Designing an antibody Fv against the archaeal DNA-binding protein AMDU3_IPLC00004G0212

The surface that this antibody covered on AMDU3_IPLC00004G0212, an archaeal DNA-binding protein, was mostly helical, with a mixture of basic, acidic and hydrophobic side chains. All structures and binding outcomes described here were computed rather than measured.

Target sequence: MTDDRELEEIKRKRLADLQNQAAANQAMQDREEIQRKAAEKERQDIVKRFVTPEAYERLTNVKLVRPELVENVENQIIMLAQSGRLNRLITDAEVKSLLARLSEKRETKIERR

Starting Fv: VH: EVQLEESGPELVRPGTSVKISCKASGYTFTDYDIGWVKQRPGHGFEWIGDIDPEDGGTTNNEKFRGKAILTADTSSSTAYMQLSSLTSEDSAVYFCARIDHSDQSLDYWGQGTSVTVSS VL: DIVLTQAAFSNPVTLGASASISCRSSKSSVDLFGDPLLYWYLQKPGQSPQLLIYQGSKRASGAPDRFSGSGSGTDFTLRISRVEAEDVGVYYCAQSDDSPYTFGGGTKLEIK

Predicted starting complex, target first:
């Protein structure tokens, strides 16, 4: 009787500890997701301020397929903005140029005939 | 070999329309833009506009607003330019050219399409 | 619109000599990396144009190495070393700033 009751209390306490740990892990994951979304929104707000609407739409569409390439292009745009060299919006043609140049740098070169 | 083959010469009446084709071969059609350029004696070259075959987006010279409409058909690797409401001022040689996205150069040109507008 | 100014004729040259063709732009045009948005094209008699030089100084694929481009800002020069008979034609500078492409009036290469 006493051994059985002590064993059930130990099991009950272990279950409670595992449940508390799972809840803490979930809360941490939720907070990290909120922070990631806020940081991405801030990056997008900065990029959007320095490109034309057509250029921004292109970046959004390419991000669906090539997210790391678009991140590199966005870093270049932010760098140009911080250097003070931008006194106008980056055009769609200029975004195409950035995508083309950074894509060649990152992929195995395929010779066109 | 990269090639741009334009449609043949056109003799047309004033007030009509003409559609010029530019068939691309030797490269991936959607990787490059296609530009259109007008050449007349005494007027040099005038840029008309360009089209991105991937999404159909165009950039147009304001001087040619309402005159030229650019389209592309990816299934046939062909770009088109339609000229409307033709006048004698539209008599020219029209070139298509491939645009490199990275440097904006016109790196390959079609052979040119002669359009003559006569009454 | 950006205006590109060229003389209608080059200084006459003999075969094998060097020729220079100048282009002056109404505005300095550079891309996001500082490279000139300036090009040189050759139109030989009865032919379509061909790209010789892009970014002011870089030779296009297929352009003979005796063609070179130089200059910066608003002043650009195409140099042809050892001029050959096949170099006869009209040389155009062009630019592609964030406005429409514009072309110079062309310079006809004259051989004595």
């Amino acid at each position: 009787m006493t051994d059985d009751r002590e064993l059930e209390e130990i099991k009950r306490k272990r279950l409670a500890d595992l449940q508390n740990q799972a809840a803490a892990n979930q809360a941490m994951q939720d907070r990290e997701e909120i922070q990631r979304k806020a940081a991405e929104k801030e990056r997008q707000d900065i990029v959007k301020r320095f490109v034309t609407p057509e250029a921004y739409e292109r970046l959004t569409n390419v991000k669906l397929v090539r997210p790391e390439l678009v991140e590199n292009v966005e870093n270049q745009i932010i760098m140009l903005a911080q250097s003070g060299r931008l006194n106008r919006l980056i055009t769609d043609a200029e975004v195409k140029s950035l995508l083309a140049r950074l894509s060649e740098k990152r992929e195995t070169k395929i010779e066109r005939r | 070999e990269v090639q741009l083959e334009e449609s043949g010469p056109e003799l047309v009446r004033p007030g009509t329309s003409v559609k010029i084709s530019c068939k691309a071969s030797g490269y991936t059609f959607t990787d490059y833009d296609i530009g259109w350029v007008k050449q007349r004696p005494g007027h040099g070259f005038e840029w008309i506009g360009d089209i991105d075959p991937e999404d159909g987006g165009t950039t147009n010279n304001e001087k040619f607003r309402g005159k030229a409409i650019l389209t592309a058909d990816t299934s046939s690797s062909t770009a088109y330019m339609q000229l409307s409401s033709l006048t004698s001022e539209d008599s020219a040689v029209y070139f298509c050219a491939r645009i490199d996205h990275s440097d904006q150069s016109l790196d390959y040109w079609g052979q040119g399409t002669s359009v003559t507008v006569s009454s | 619109d950006i205006v590109l100014t060229q003389a209608a004729f080059s200084n006459p040259v003999t075969l094998g000599a060097s020729a220079s063709i100048s282009c002056r732009s109404s505005k300095s045009s550079v891309d996001l990396f500082g490279d000139p948005l300036l090009y040189w094209y050759l139109q030989k008699p009865g032919q379509s144009p061909q790209l010789l030089i892009y970014q002011g100084s870089k030779r296009a694929s297929g352009a003979p190495d005796r063609f070179s481009g130089s200059g910066s800002g608003t002043d650009f020069t195409l140099r042809i070393s050892r001029v050959e008979a096949e170099d006869v034609g009209v040389y155009y500078c062009a630019q592609s700033d964030d406005s429409p492409y514009t072309f110079g009036g062309g310079t006809k290469l004259e051989i004595k």

HC and LC mark the binder's heavy and light chains, each numbered sequentially rather than by an antibody scheme. At the start, HC D33, D52 and D55 formed a network of salt bridges with target R58 and K96, and HC H101 rested against that lysine. LC D31 and D35 paired with target R101, and LC D98 with target R88, while LC L32 and F33 supplied hydrophobic contacts. Each mutant was compared with the parent sequence, meaning the best design up to that point.

The first mutant combined HC S102→A with LC F33→W, and its predicted binding was stronger than the starting design's. In CDR-H3, alanine kept serine's hydrogen bonds to target S97 and R101, which ran through the backbone and needed no hydroxyl. In CDR-L1, tryptophan lay against target L98 and R101, as phenylalanine had. Its broader ring may have covered them better, although neither mutation was tested alone. Both were carried forward, despite the loss of the salt bridge between LC D35 and target R101.

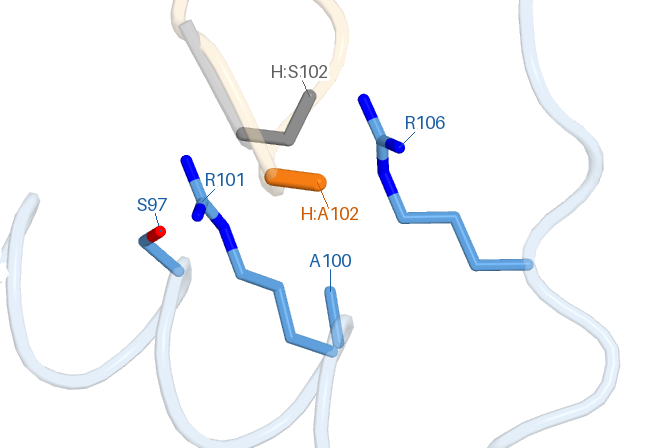
HC S102→A near target S97, A100 and R101, with the old side chain in gray, the new one in orange and target residues in blue. Here and below, any dashes link polar atoms that lie close in one sampled model; a bond that most other predictions lack is treated as absent in the text.

For HC Q104→R, the computed result was a gain in binding over the parent sequence. This CDR-H3 glutamine had only grazed target A93, and arginine found no lasting partner, so the contacts did not explain the gain. The arginine was retained.

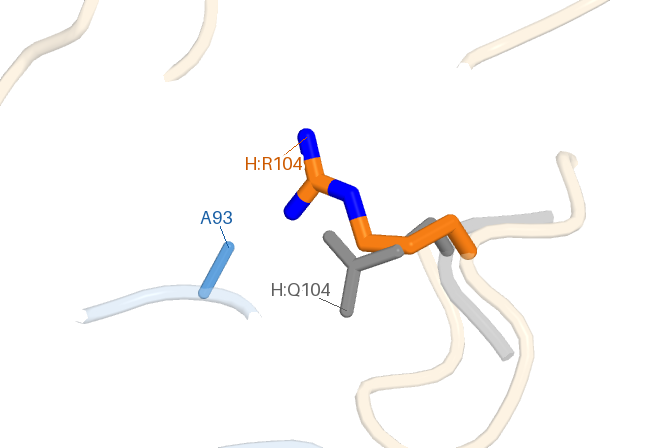
HC Q104→R beside target A93.

By the model's reckoning, HC D100→L with HC S105→P made a far weaker binder than the parent sequence. Neither original residue had held a stable contact with the target, yet the mutant could not be placed reliably. Proline's rigidity or the exchange of a charge for a hydrophobic group may have disturbed the shape of CDR-H3. Both mutations were dropped.

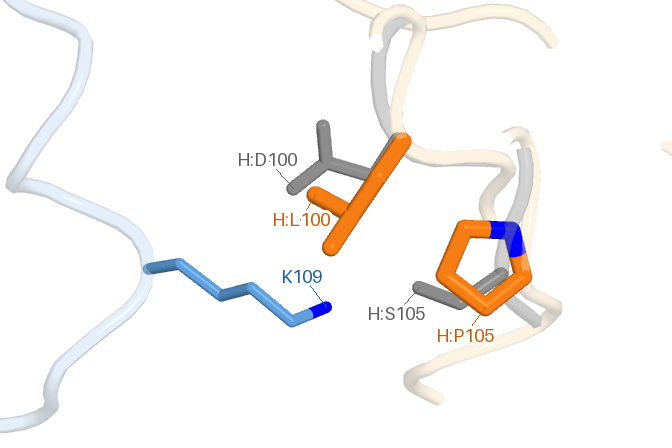
HC D100→L and HC S105→P laid onto the parent's pose, with target K109.

HC H101→G was likely a large setback for binding and was not kept. Histidine had lain against target K96, whereas glycine offered a backbone hydrogen bond to target S97. HC A102 gained packing against target R101, but LC L32 lost it against target L98. The new contacts apparently could not replace the ring, and glycine may also have loosened CDR-H3.

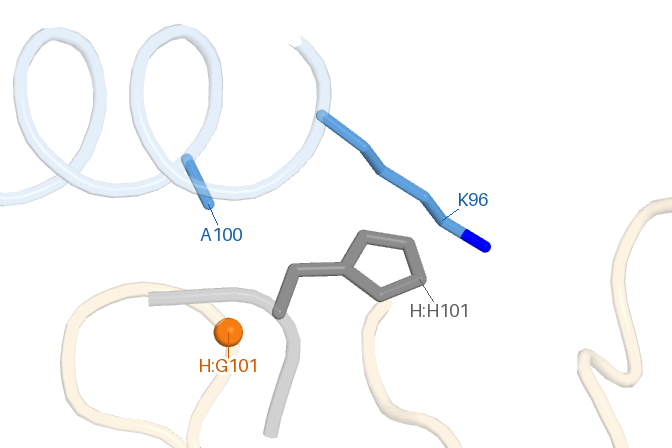
HC H101→G with target K96 and A100.

In silico, HC D103→S together with LC Y54→F lowered affinity, leaving the parent sequence unchanged. Serine lost the CDR-H3 aspartate's glancing contact with target R101, and neither aromatic residue at the LC framework position engaged the target steadily. The loss came even though HC H101 gained a backbone hydrogen bond to target S97 and LC D35 regained its salt bridge. Removing negative charge near target R101 may have mattered, but the contacts gave no clear explanation.

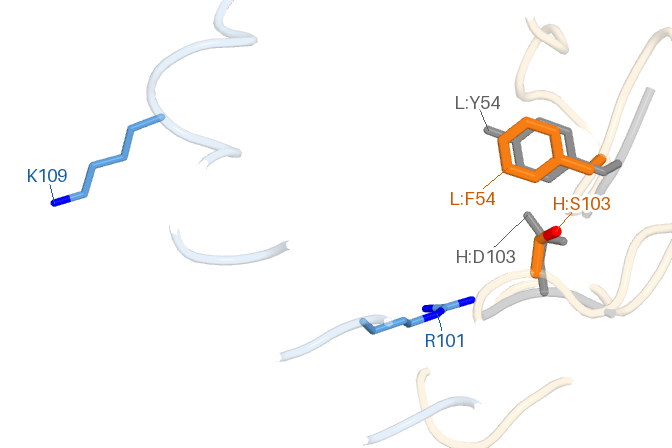
HC D103→S and LC Y54→F with target R101 and K109.

The HC D33→Y mutant had far weaker predicted binding than the parent sequence and was discarded. The CDR-H1 aspartate had formed a salt bridge with target K96, and with tyrosine no dependable binding geometry emerged. A bulky, neutral ring was presumably a poor substitute for a carboxylate facing a lysine.

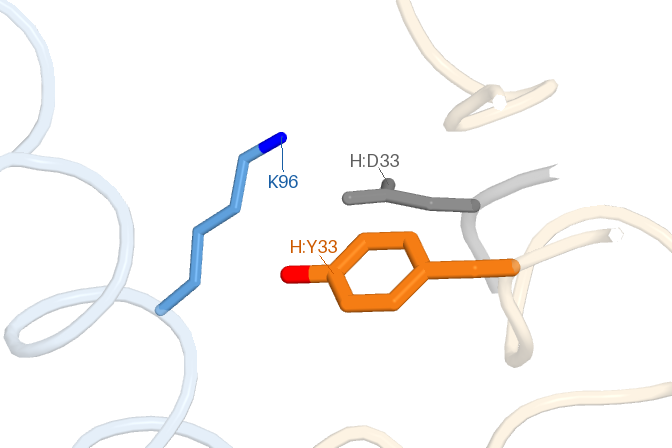
HC D33→Y beside target K96.

With HC G57→R and LC P100→L, the modelled result was a gain in binding, and both entered the parent sequence. Glycine had made no stable contact from CDR-H2. Arginine formed salt bridges with target E57 and D92, lay against target E54 and hydrogen-bonded to its backbone. These contacts plausibly outweighed its closeness to the positive charge of target R58. LC position 100, in CDR-L3, had no steady partner before or after, so arginine was the likelier contributor, though its effect was not isolated.

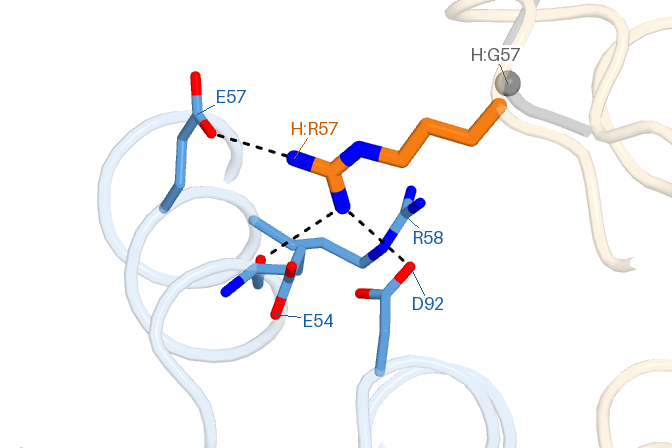
HC G57→R among target E54, E57, R58 and D92.

The model judged the mutant carrying HC D52→G and HC A102→G a weaker binder, and it was set aside. In CDR-H2, salt bridges from HC D52 to target R58 and K96 gave way to a faint contact with the lysine, while HC E54 picked up target R58. HC G102 preserved both backbone hydrogen bonds. The missing carboxylate was thus the more evident cause, although two new glycines could also have added flexibility.

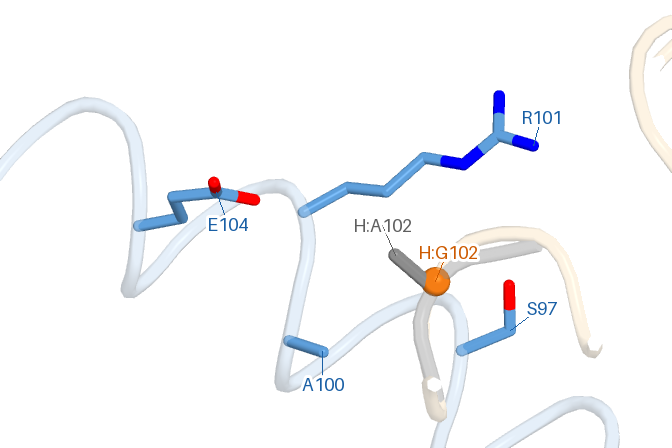
HC A102→G with target S97, A100, R101 and E104.

HC D33→I was predicted to be a major setback, so aspartate stayed. Isoleucine lost the salt bridge to target K96 and made no lasting contact. HC D55 took up that lysine but came near the like charge of target D92. HC E54 replaced HC D52 as a partner of target R58, and HC R57 lost its hold on target E54. Together with the tyrosine result, this suggested that HC D33 anchored the wider charge network.

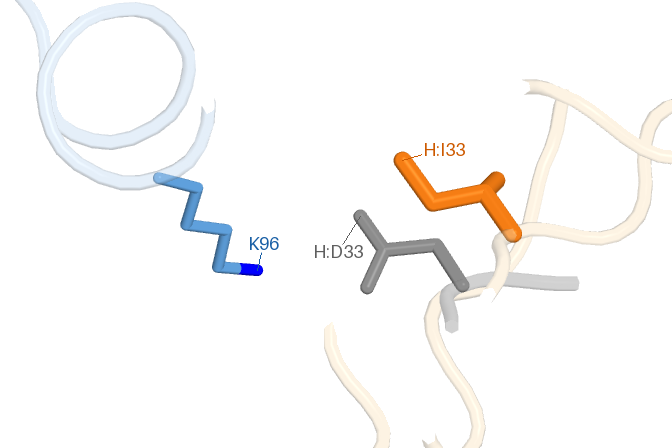
HC D33→I beside target K96.

In silico, LC Q55→E left affinity about unchanged. A marginal contact between CDR-L2 and target R101 became a salt bridge. That arginine already paired with LC D31, so another partner may barely have repaid the cost of shedding water. The mutation was not adopted.

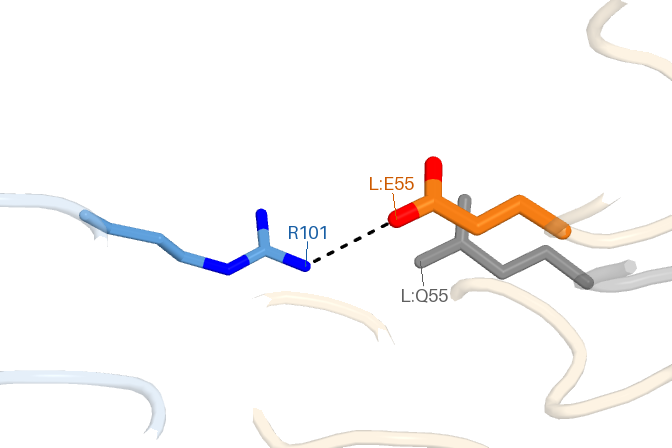
LC Q55→E beside target R101.

When HC E54→R was combined with LC D35→P, predicted binding was far weaker than the parent's, and neither was kept. The two acids had only brushed target R58 and R101, respectively, but the mutant had no reliable placement. Repulsion between the new CDR-H2 arginine and target R58, or distortion of CDR-L1 by proline, could have been responsible.

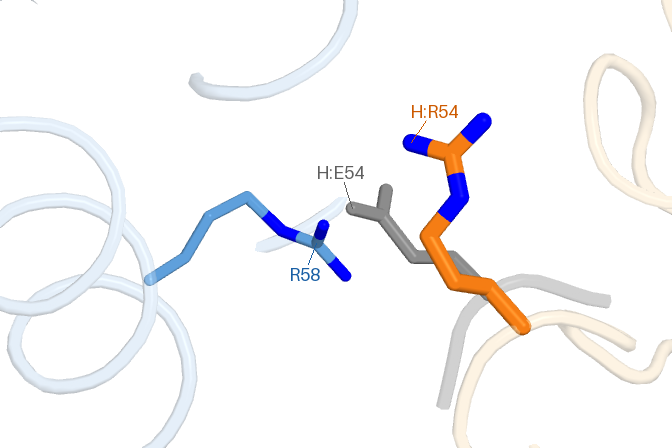
HC E54→R beside target R58.

For HC R57→Y with HC A102→L, the computed result was a loss of binding, and the parent sequence stood. Tyrosine still lay against target E54 but lacked arginine's hydrogen bond and both salt bridges. Leucine pressed against target A100 and R101, keeping the backbone hydrogen bond only to target S97. The binder shifted, HC D52 gained packing against target K96, and LC D31 lost its salt bridge to target R101. Lost charge pairing and crowding by leucine were both plausible causes.

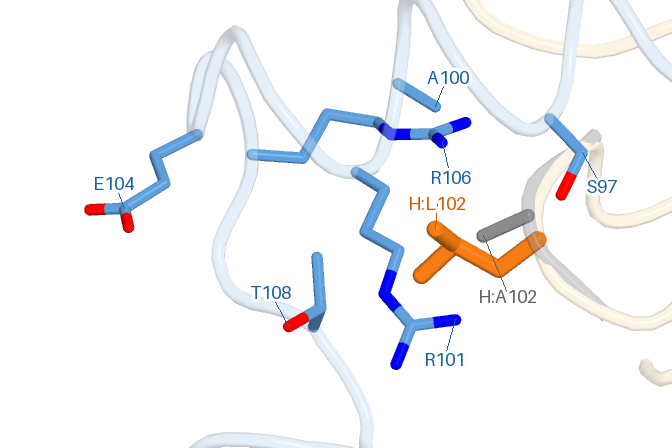
HC A102→L with target S97, A100, R101 and E104.

By the model's estimate, HC D52→N plus HC D55→T gave a much weaker binder, which was rejected. Both CDR-H2 aspartates had paired with target R58, and HC D52 also with target K96. With neutral replacements, the arrangement of the complex became uncertain, suggesting that hydrogen-bonding groups could not stand in for charge.

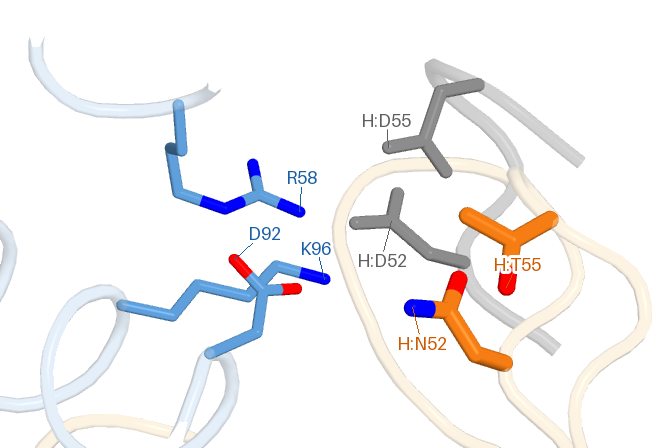
HC D52→N and HC D55→T with target R58, D92 and K96.

HC D52→N with HC D55→Q was likely a severe setback for binding as well and was not taken forward. The same salt-bridging groups were removed, and the longer glutamine also yielded no trustworthy complex. Because both mutants shared HC D52→N, the contributions of the two positions could not be separated.

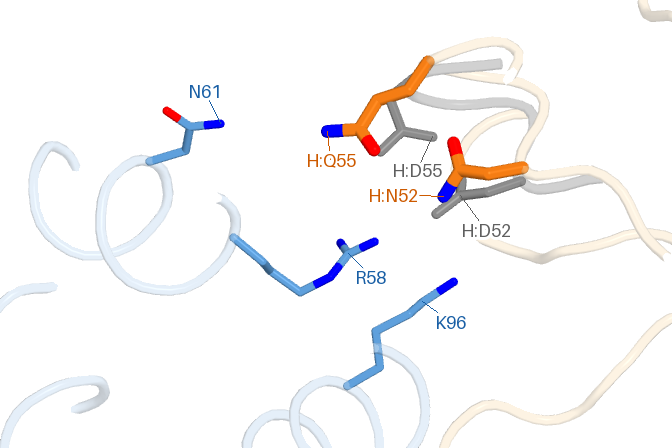
HC D52→N and HC D55→Q with target R58, N61 and K96.

The best design overall carried HC G57→R, S102→A and Q104→R, together with LC F33→W and P100→L. It was predicted to bind far better than the starting Fv, and its interface was modelled with confidence.

Final Fv: VH: EVQLEESGPELVRPGTSVKISCKASGYTFTDYDIGWVKQRPGHGFEWIGDIDPEDGRTTNNEKFRGKAILTADTSSSTAYMQLSSLTSEDSAVYFCARIDHADRSLDYWGQGTSVTVSS VL: DIVLTQAAFSNPVTLGASASISCRSSKSSVDLWGDPLLYWYLQKPGQSPQLLIYQGSKRASGAPDRFSGSGSGTDFTLRISRVEAEDVGVYYCAQSDDSLYTFGGGTKLEIK

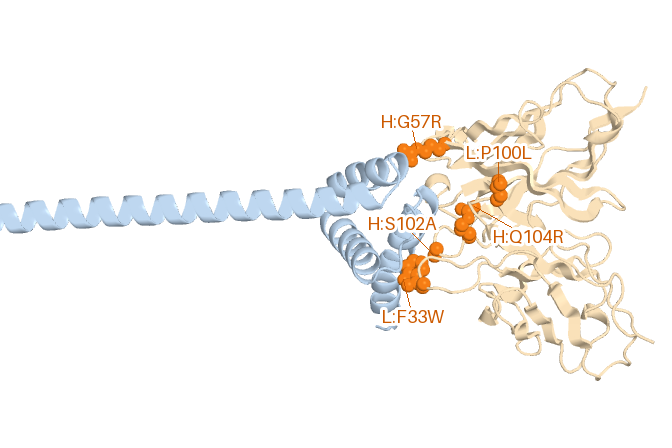
The whole final complex, with the target in pale blue, the binder in pale orange and side chains that differ from the start as orange spheres.

The predictions favored a binder that matched this target's charges: aspartates at HC 33, 52 and 55 facing target R58 and K96, and arginine at HC 57 reaching target E57 and D92. In CDR-H3 they favored histidine at HC 101 against target K96 and, for unclear reasons, arginine at HC 104. Alanine suited the backbone contacts at HC 102, although that position was never varied alone. In the favored light chain, LC D31 paired with target R101, while hydrophobic LC L32 and W33 covered the patch around target L80, I90 and L98. The predictions disfavored neutralizing the HC acidic cluster or removing the HC 101 side chain. On the less certain evidence of paired mutations, they also argued against arginine at HC 54, bulk at HC 102 and proline at HC 105 or LC 35.